The target is a DUF4160 domain-containing protein from Magnetococcus. Its site combines a helical surface rich in acidic side chains with a neighbouring stretch of strand and loop. The binder is a nanobody, which reaches this site with its three binding loops, CDR1, CDR2 and CDR3.

Target sequence: MSTLKVIRGIKIKMYAGDHPPPHVHIRAPGFDCVVNLQTLKVKVRGNKTCDAQAAIDWITDNQELLLTEWERLNG

Starting nanobody: QVQLQESGGGLVQAGGSLRLSCAASGTTVSRTVMGWYRQAPGKQREWVAGINVLGDTEYADFVKGRFTISRDNAKNTVFLQMNSLKPEDTAVYYCNRARGGNWEPAGPWGKGTQVTVSS

The predicted pose of the binder on its target:
């Protein structure tokens, strides 16, 4: 697991040894959301709505790199 | 940097067909979520169709059944096959990367390609 980016206290993380589909987590105090790297759909795992537009924008801008990192860690 | 070049537009009679192309550089279309958008004069840009990394497609209700989005990974190009065209489809068409599963465009924009459908 590694923190790939921090944006205003919101951490974007990817886990090694995980199973498909390719995904990253958006983590901050009070919320944990999962972004599917193939569809960019967001799934909320905490009890708060994932209001992390800057993190979602960064993930979108870096989708290719994140898919490559997923393959490196989990391929 | 991401650059997108739209082409294939033109003037066509209602009921006709056109195939639009979006050649991309600075991004790999097979590894991104891509969409087609359009803007008619005096209107806001609106989403038309999208394709995700898995090849799943979605369409706006106003074009469902008439348009088909596809891609050619070897050419790094996204296509929009437009059939049964209507005057209401007249617009400048743009491709872009799409955000967060809601199909909002990520930018930057190309120049677009004009589609004009005469009645």
């Amino acid at each position: 697991m590694s923190t790939l980016k921090v944006i205003r206290g919101i951490k974007i993380k990817m886990y090694a040894g995980d199973h498909p589909p390719p995904h990253v987590h958006i983590r901050a105090p009070g919320f944990d959301c999962v972004v599917n790297l193939q569809t960019l759909k967001v799934k909320v795992r905490g009890n708060k709505t994932c209001d992390a537009q800057a993190a979602i924008d960064w993930i979108t801008d870096n989708q290719e790199l994140l898919l490559t990192e997923w393959e490196r860690l989990n391929g | 940097q991401v650059q997108l070049q739209e082409s294939g537009g033109g003037l066509v009679q209602a009921g006709g067909s056109l195939r639009l192309s979006c050649a991309a550089s600075g991004t790999t279309v097979s590894r991104t979520v891509m969409g087609w958008y359009r803007q008619a004069p005096g209107k806001q840009r609106e989403w038309v169709a999208g394709i995700n990394v898995l090849g799943d497609t979605e369409y706006a209700d106003f074009v469902k059944g008439r348009f088909t989005i596809s891609r050619d990974n070897a050419k790094n190009t996204v296509f929009l096959q437009m059939n049964s065209l209507k005057p209401e489809d007249t617009a400048v068409y743009y491709c872009n990367r799409a955000r967060g599963g809601n199909w909002e465009p990520a930018g930057p924009w190309g120049k677009g390609t004009q589609v004009t459908v005469s009645s």

All structures and binding outcomes here are computed, not measured. Residues are numbered sequentially along each chain, not by an antibody scheme. Each mutant is made from the parent, the best design so far, and replaces it only by coming out ahead. Residues belong to the nanobody unless identified as the target's.

## Mutant 1

Q: What do R31Y, V33E and R99Y do to the starting design?

A: The mutant comes out far behind in the prediction, with no reliable pose. In the parent, Arg31 and Arg99 form salt bridges with target Glu71 and Asp57 respectively, while Val33 rests against target Thr39 and Leu40. Losing both positive charges and placing an acid beside a leucine could each hurt.

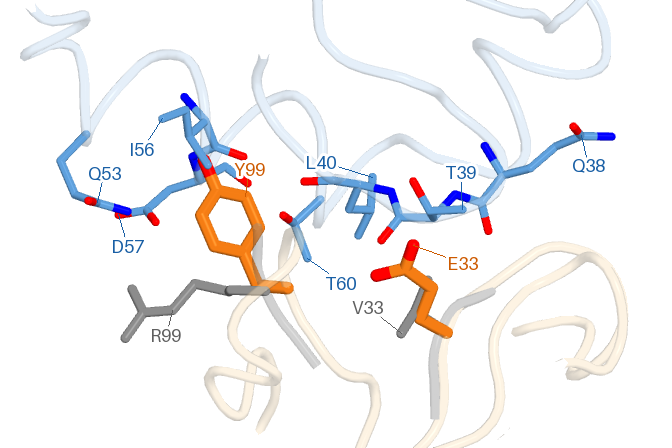
V33E and R99Y laid onto the parent's pose near target Thr39, Leu40 and Asp57, with old side chains gray, new ones orange and target residues blue. Here and below, any dashes link polar atoms that lie close in one sampled model; the text goes by what most predictions agree on, which may be fewer bonds.

## Mutant 2

Q: How do T28G, A98V and G100E fare?

A: They land far behind, and the complex cannot be modelled with confidence. Glycine removes the hydroxyl of Thr28, a residue that hydrogen-bonds to target Glu64. In CDR3, Ala98 and Gly100 only graze the target around its Leu40, where valine or glutamate may fit poorly.

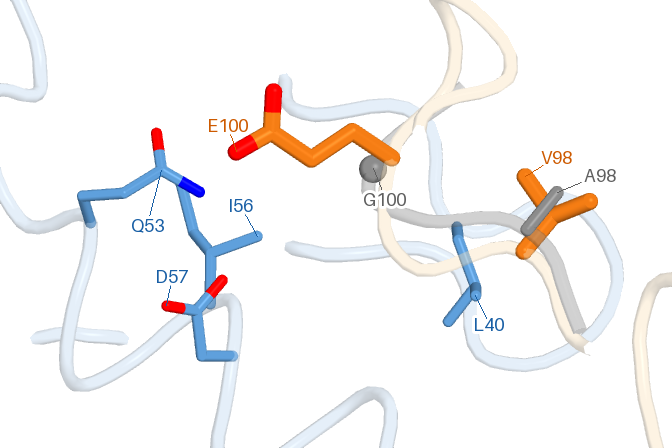
G100E and A98V on the parent's pose, near target Leu40, Ile56 and Asp57.

## Mutant 3

Q: What follows from N52D, G100A and A106S?

A: This mutant comes out far ahead in the prediction and becomes the parent. Where Gly100 made only glancing contact, Ala100 nestles against target Leu40 and Ile56, and its backbone hydrogen-bonds to target Thr60. Arg99 shifts its packing from target Thr60 to Ile56. Asp52 still lies against target Thr39, and Ser106 remains peripheral. The new methyl at 100 plausibly fills a hydrophobic gap, though this mutant alone cannot assign credit.

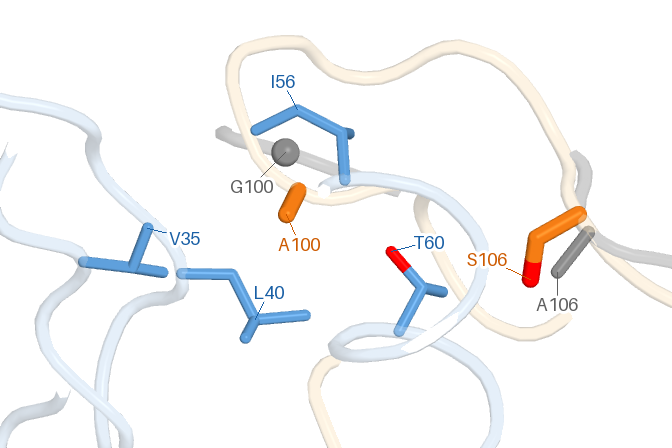
G100A and A106S with target Val35, Leu40, Ile56 and Thr60.

## Mutant 4

Q: Where do T32V, L54F and R99G leave the design?

A: Far behind the new parent in the prediction. Thr32 and Leu54 ordinarily lean on target Glu64 and Gln38 respectively. Glycine at 99 can supply neither the salt bridge to target Asp57 nor the packing on target Ile56. That is a likely cost, but no dependable pose emerges to check it.

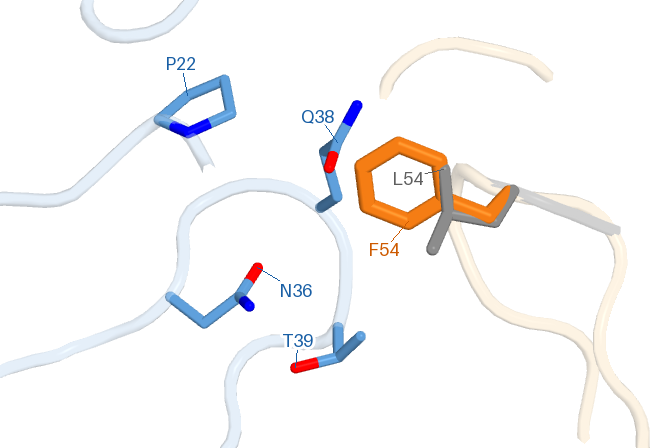
L54F on the parent's pose, near target Pro22, Asn36, Gln38 and Thr39.

## Mutant 5

Q: What does L54A do alone?

A: It puts the design far behind in the prediction. Leu54 in CDR2 covers target Gln38, whereas alanine holds no lasting contact. Val53 gains contact with target Leu67, but Ala100 loses target Ile56. Leucine's reach appears to help seat the nanobody.

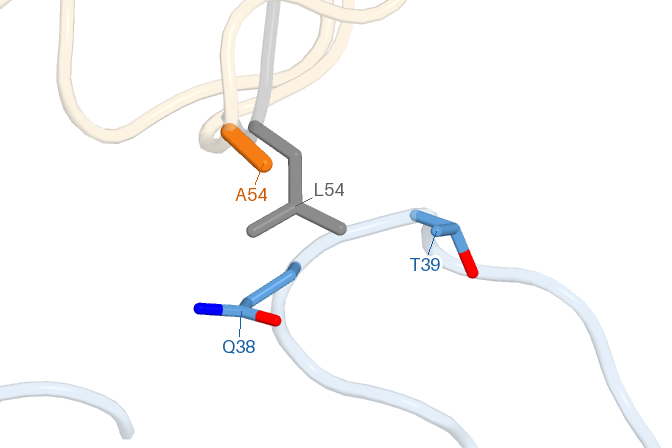
L54A beside target Gln38 and Thr39.

## Mutant 6

Q: How do T27V, R31K and G101Y compare with the parent?

A: They come out far behind, without a trustworthy pose. Valine lacks the hydroxyl that Thr27 offers target Glu64. Lysine keeps the charge of Arg31 but may not reproduce its contacts with target Leu67, Thr68 and Glu71. Gly101 makes a backbone-to-backbone hydrogen bond with target Leu40, a close approach that tyrosine could disturb.

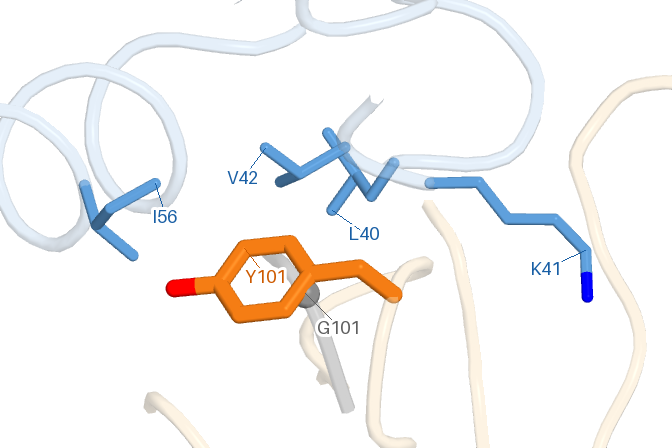
G101Y on the parent's pose, near target Leu40, Lys41, Val42 and Ile56.

## Mutant 7

Q: What is the effect of E104G?

A: The mutant comes out ahead in the prediction, and the swap is carried forward. Neither glutamate nor glycine at this CDR3 position holds a steady contact with the target, so contacts do not explain the gain. A freer loop or less negative charge near an acidic site might contribute.

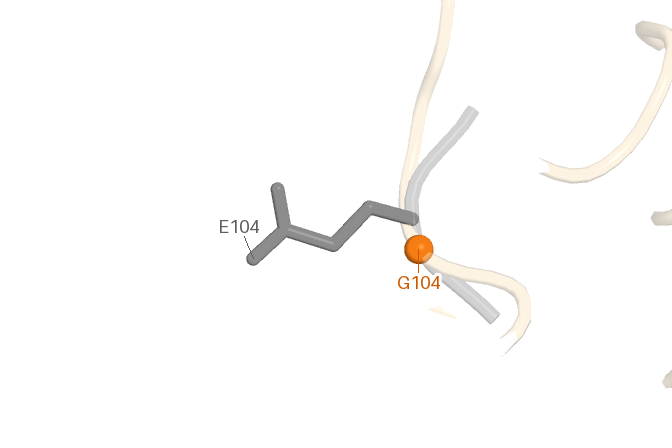
E104G, with no target residue close enough to be drawn.

## Mutant 8

Q: What happens with G26I, V53I and L54M?

A: The prediction places them far behind. Position 26 still makes no stable contact. Ile53 keeps the backbone hydrogen bond to target Gln38, and both it and Met54 sit against that residue. However, the contact that Val53 makes with target Leu67 in this parent disappears, as does that of Ala100 with target Ile56. Even conservative swaps may shift the fit.

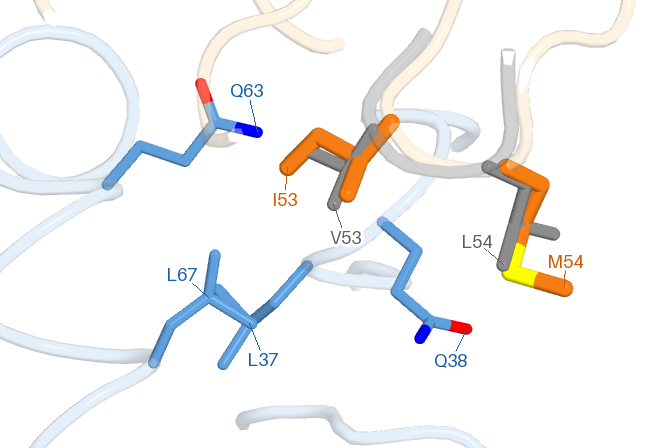
V53I and L54M with target Leu37, Gln38, Gln63 and Leu67.

## Mutant 9

Q: How does V33Y fare by itself?

A: It falls far behind in the prediction and yields no convincing pose. Val33 in CDR1 fits against target Thr39 and Leu40 while its backbone hydrogen-bonds to target Gln63. A tyrosine ring is probably too large for that space.

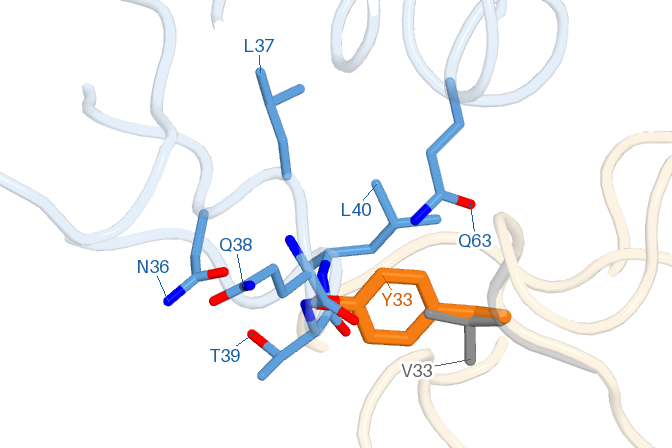
V33Y on the parent's pose, near target Thr39, Leu40 and Gln63.

## Mutant 10

Q: What comes of T32L, L54D and R99H?

A: Together they come out far behind, with the placement uncertain. The parent's Arg99 spans target Gln53, Ile56 and Asp57, which a shorter, mostly neutral histidine is unlikely to match. Aspartate also replaces the nonpolar surface facing target Gln38, and Leu32 adds bulk by target Glu64.

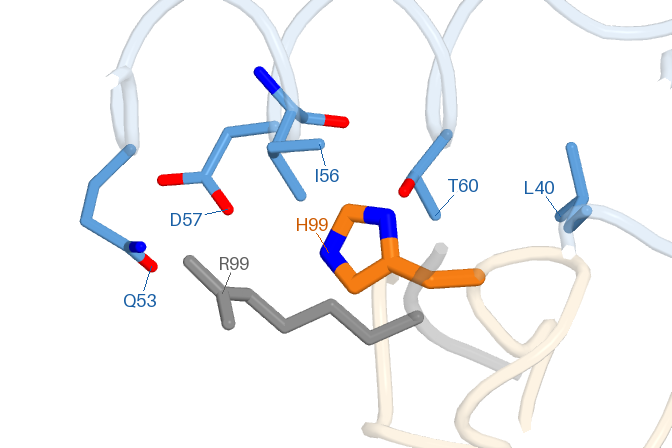
R99H on the parent's pose, near target Gln53, Ile56 and Asp57.

## Mutant 11

Q: And L54D combined with T28I and R97Y?

A: This set is far behind in the prediction and has no reliable pose. Arg97 in CDR3 holds target Asp61 through a salt bridge and a hydrogen bond to its backbone. Tyrosine lacks the charge, and Ile28 lacks a hydroxyl for target Glu64. Their effects cannot be separated from that of L54D.

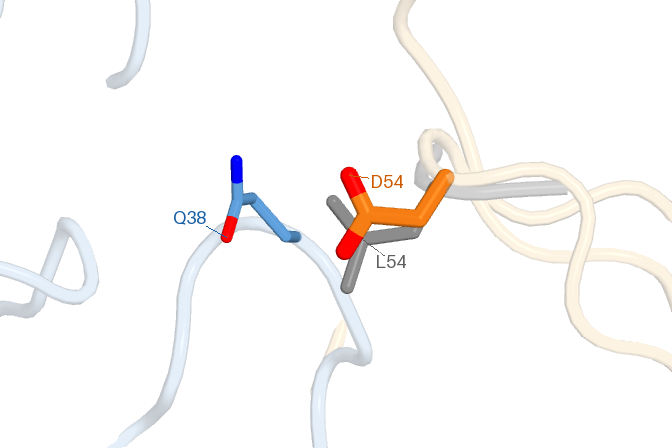
L54D on the parent's pose, beside target Gln38.

## Mutant 12

Q: Where do T28I, R31K and G101A rank?

A: Far behind the parent, with no settled model of the complex. The first two swaps alter the CDR1 side chains that bond to target Glu64, Thr68 and Glu71. Alanine at 101 may restrict the backbone shape that pairs with target Leu40. Any of them could be responsible.

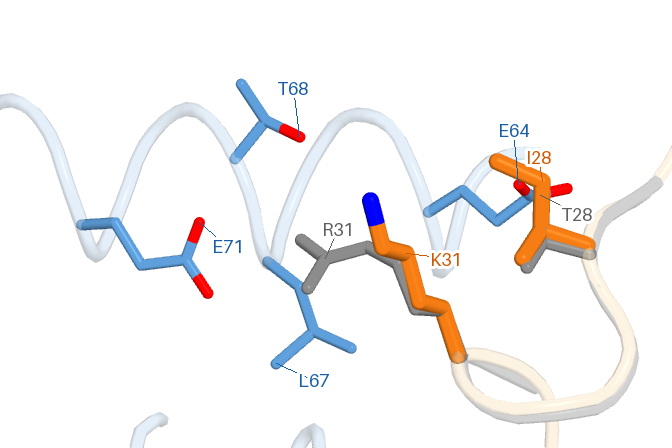
R31K and T28I on the parent's pose, near target Glu64, Leu67, Thr68 and Glu71.

## Mutant 13

Q: What does V53D change?

A: The design drops far behind in the prediction, and its pose becomes unreliable. Val53 lies against target Gln38 and Leu67. Aspartate could in principle keep the backbone bond to target Gln38, but burying a charge beside leucine is probably costly.

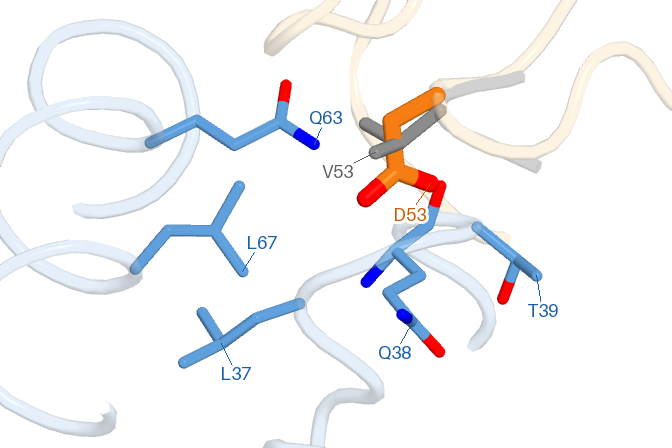
V53D on the parent's pose, near target Gln38, Gln63 and Leu67.

## Mutant 14

Q: How do T32Q, V33I and E58I turn out?

A: They finish far behind, with no pose to rely on. Isoleucine at 58 cannot form the salt bridge that Glu58 in CDR2 makes with target Lys41. The larger residues at 32 and 33 may also crowd target Glu64, Thr39 and Leu40.

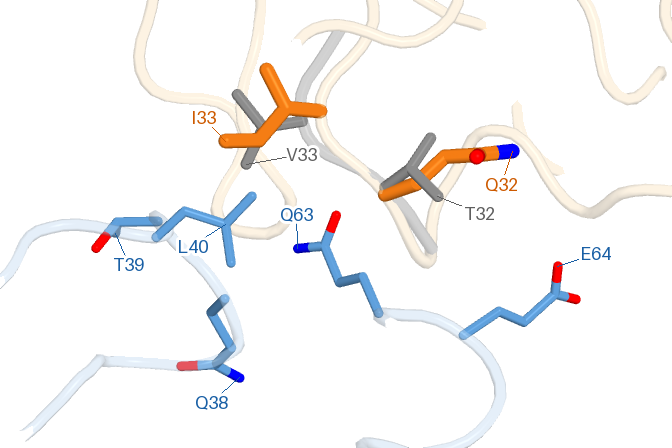
V33I and T32Q with target Thr39, Leu40, Gln63 and Glu64.

## Mutant 15

Q: What happens when R31N is the only swap?

A: It comes out far behind in the prediction. Arg31 lies along target Leu67, hydrogen-bonds to target Thr68 and pairs with target Glu71. Asparagine merely brushes target Gln63, Glu64 and Leu67, and Ala100 loses target Ile56. Arginine's length and charged tip both seem useful here.

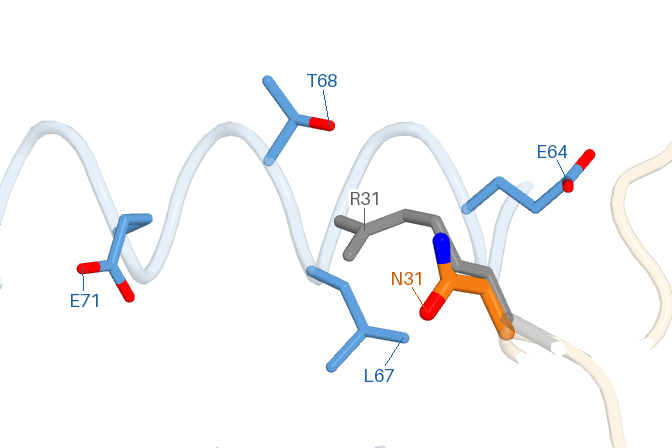
R31N with target Glu64, Leu67, Thr68 and Glu71.

## Mutant 16

Q: What is the result of L54E, A98F and G101A?

A: The mutant trails far behind in the prediction and cannot be placed confidently. Ala98 only skims target Leu40 and Thr60, but light contact need not mean room for a phenyl ring. The other swaps may disturb the packing on target Gln38 and the backbone bond to target Leu40.

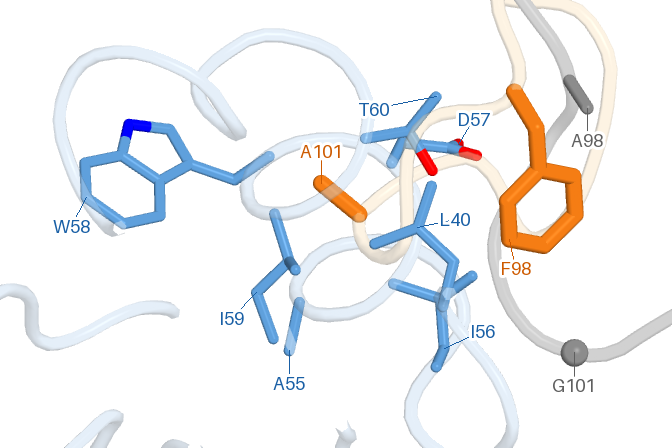
A98F and G101A on the parent's pose, near target Leu40, Ile56 and Thr60.

## Mutant 17

Q: What does A100G, a return to the starting residue, do?

A: It leaves the design far behind in the prediction. Glycine keeps the backbone hydrogen bond to target Thr60 but loses the packing against target Leu40 and Ile56, and Arg99 also loses target Ile56. This isolates the methyl group and supports its part in the gain of mutant 3.

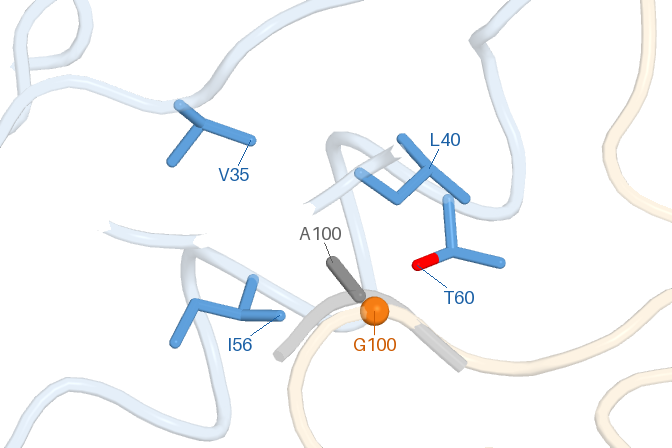
A100G with target Val35, Leu40, Ile56 and Thr60.

## Mutant 18

Q: How does the design respond to T27D, R31E and R97E?

A: It comes out far behind, with no credible pose. The swaps put acids where the parent meets target Glu64, Glu71 and Asp61 respectively. A hydrogen bond and the salt bridges probably give way to repulsion.

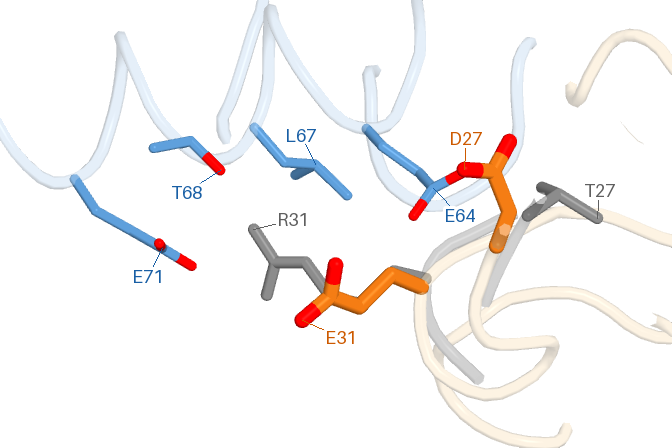
R31E and T27D on the parent's pose, near target Glu64, Leu67, Thr68 and Glu71.

## The resulting design

The best design overall is mutant 7, which carries N52D, G100A, E104G and A106S. It comes out far ahead of the start in the prediction, and its modelled interface is moderately confident.

Final nanobody: QVQLQESGGGLVQAGGSLRLSCAASGTTVSRTVMGWYRQAPGKQREWVAGIDVLGDTEYADFVKGRFTISRDNAKNTVFLQMNSLKPEDTAVYYCNRARAGNWGPSGPWGKGTQVTVSS

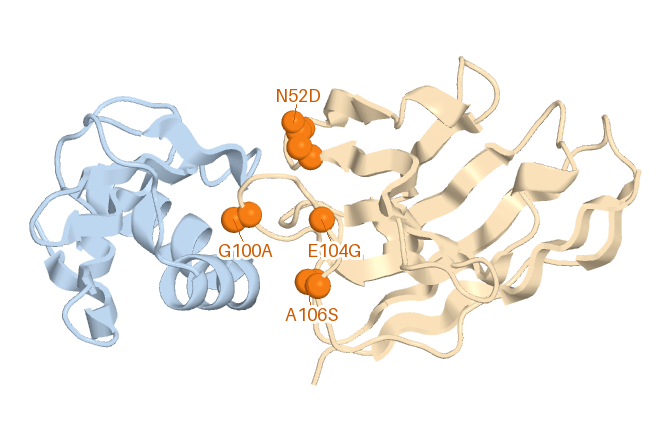
The whole final complex, with the target pale blue, the nanobody pale orange and side chains that differ from the start as orange spheres.

## What this target wants

Along the target's acidic helical surface, the predictions favor positive charge and hydrogen-bond donors: Arg31 for target Glu71, Arg97 for target Asp61, Arg99 for target Asp57, and Thr27 and Thr28 for target Glu64. Of these, only Arg31 is tested alone.

Around the target's strand and loop, they favor nonpolar side chains of the fitting size, each supported by a single swap: Val33 against target Thr39 and Leu40, Val53 and Leu54 against target Gln38, and Ala100 between target Leu40 and Ile56. Gly101 pairs with the backbone of target Leu40, and Glu58 with the charge of target Lys41, though both are changed only in combinations. Away from the contacts, glycine is preferred to glutamate at 104.

The predictions argue against acids facing the acidic surface, a short side chain at 31, a large ring at 33, a negative charge at 53, and trimming Leu54 or Ala100.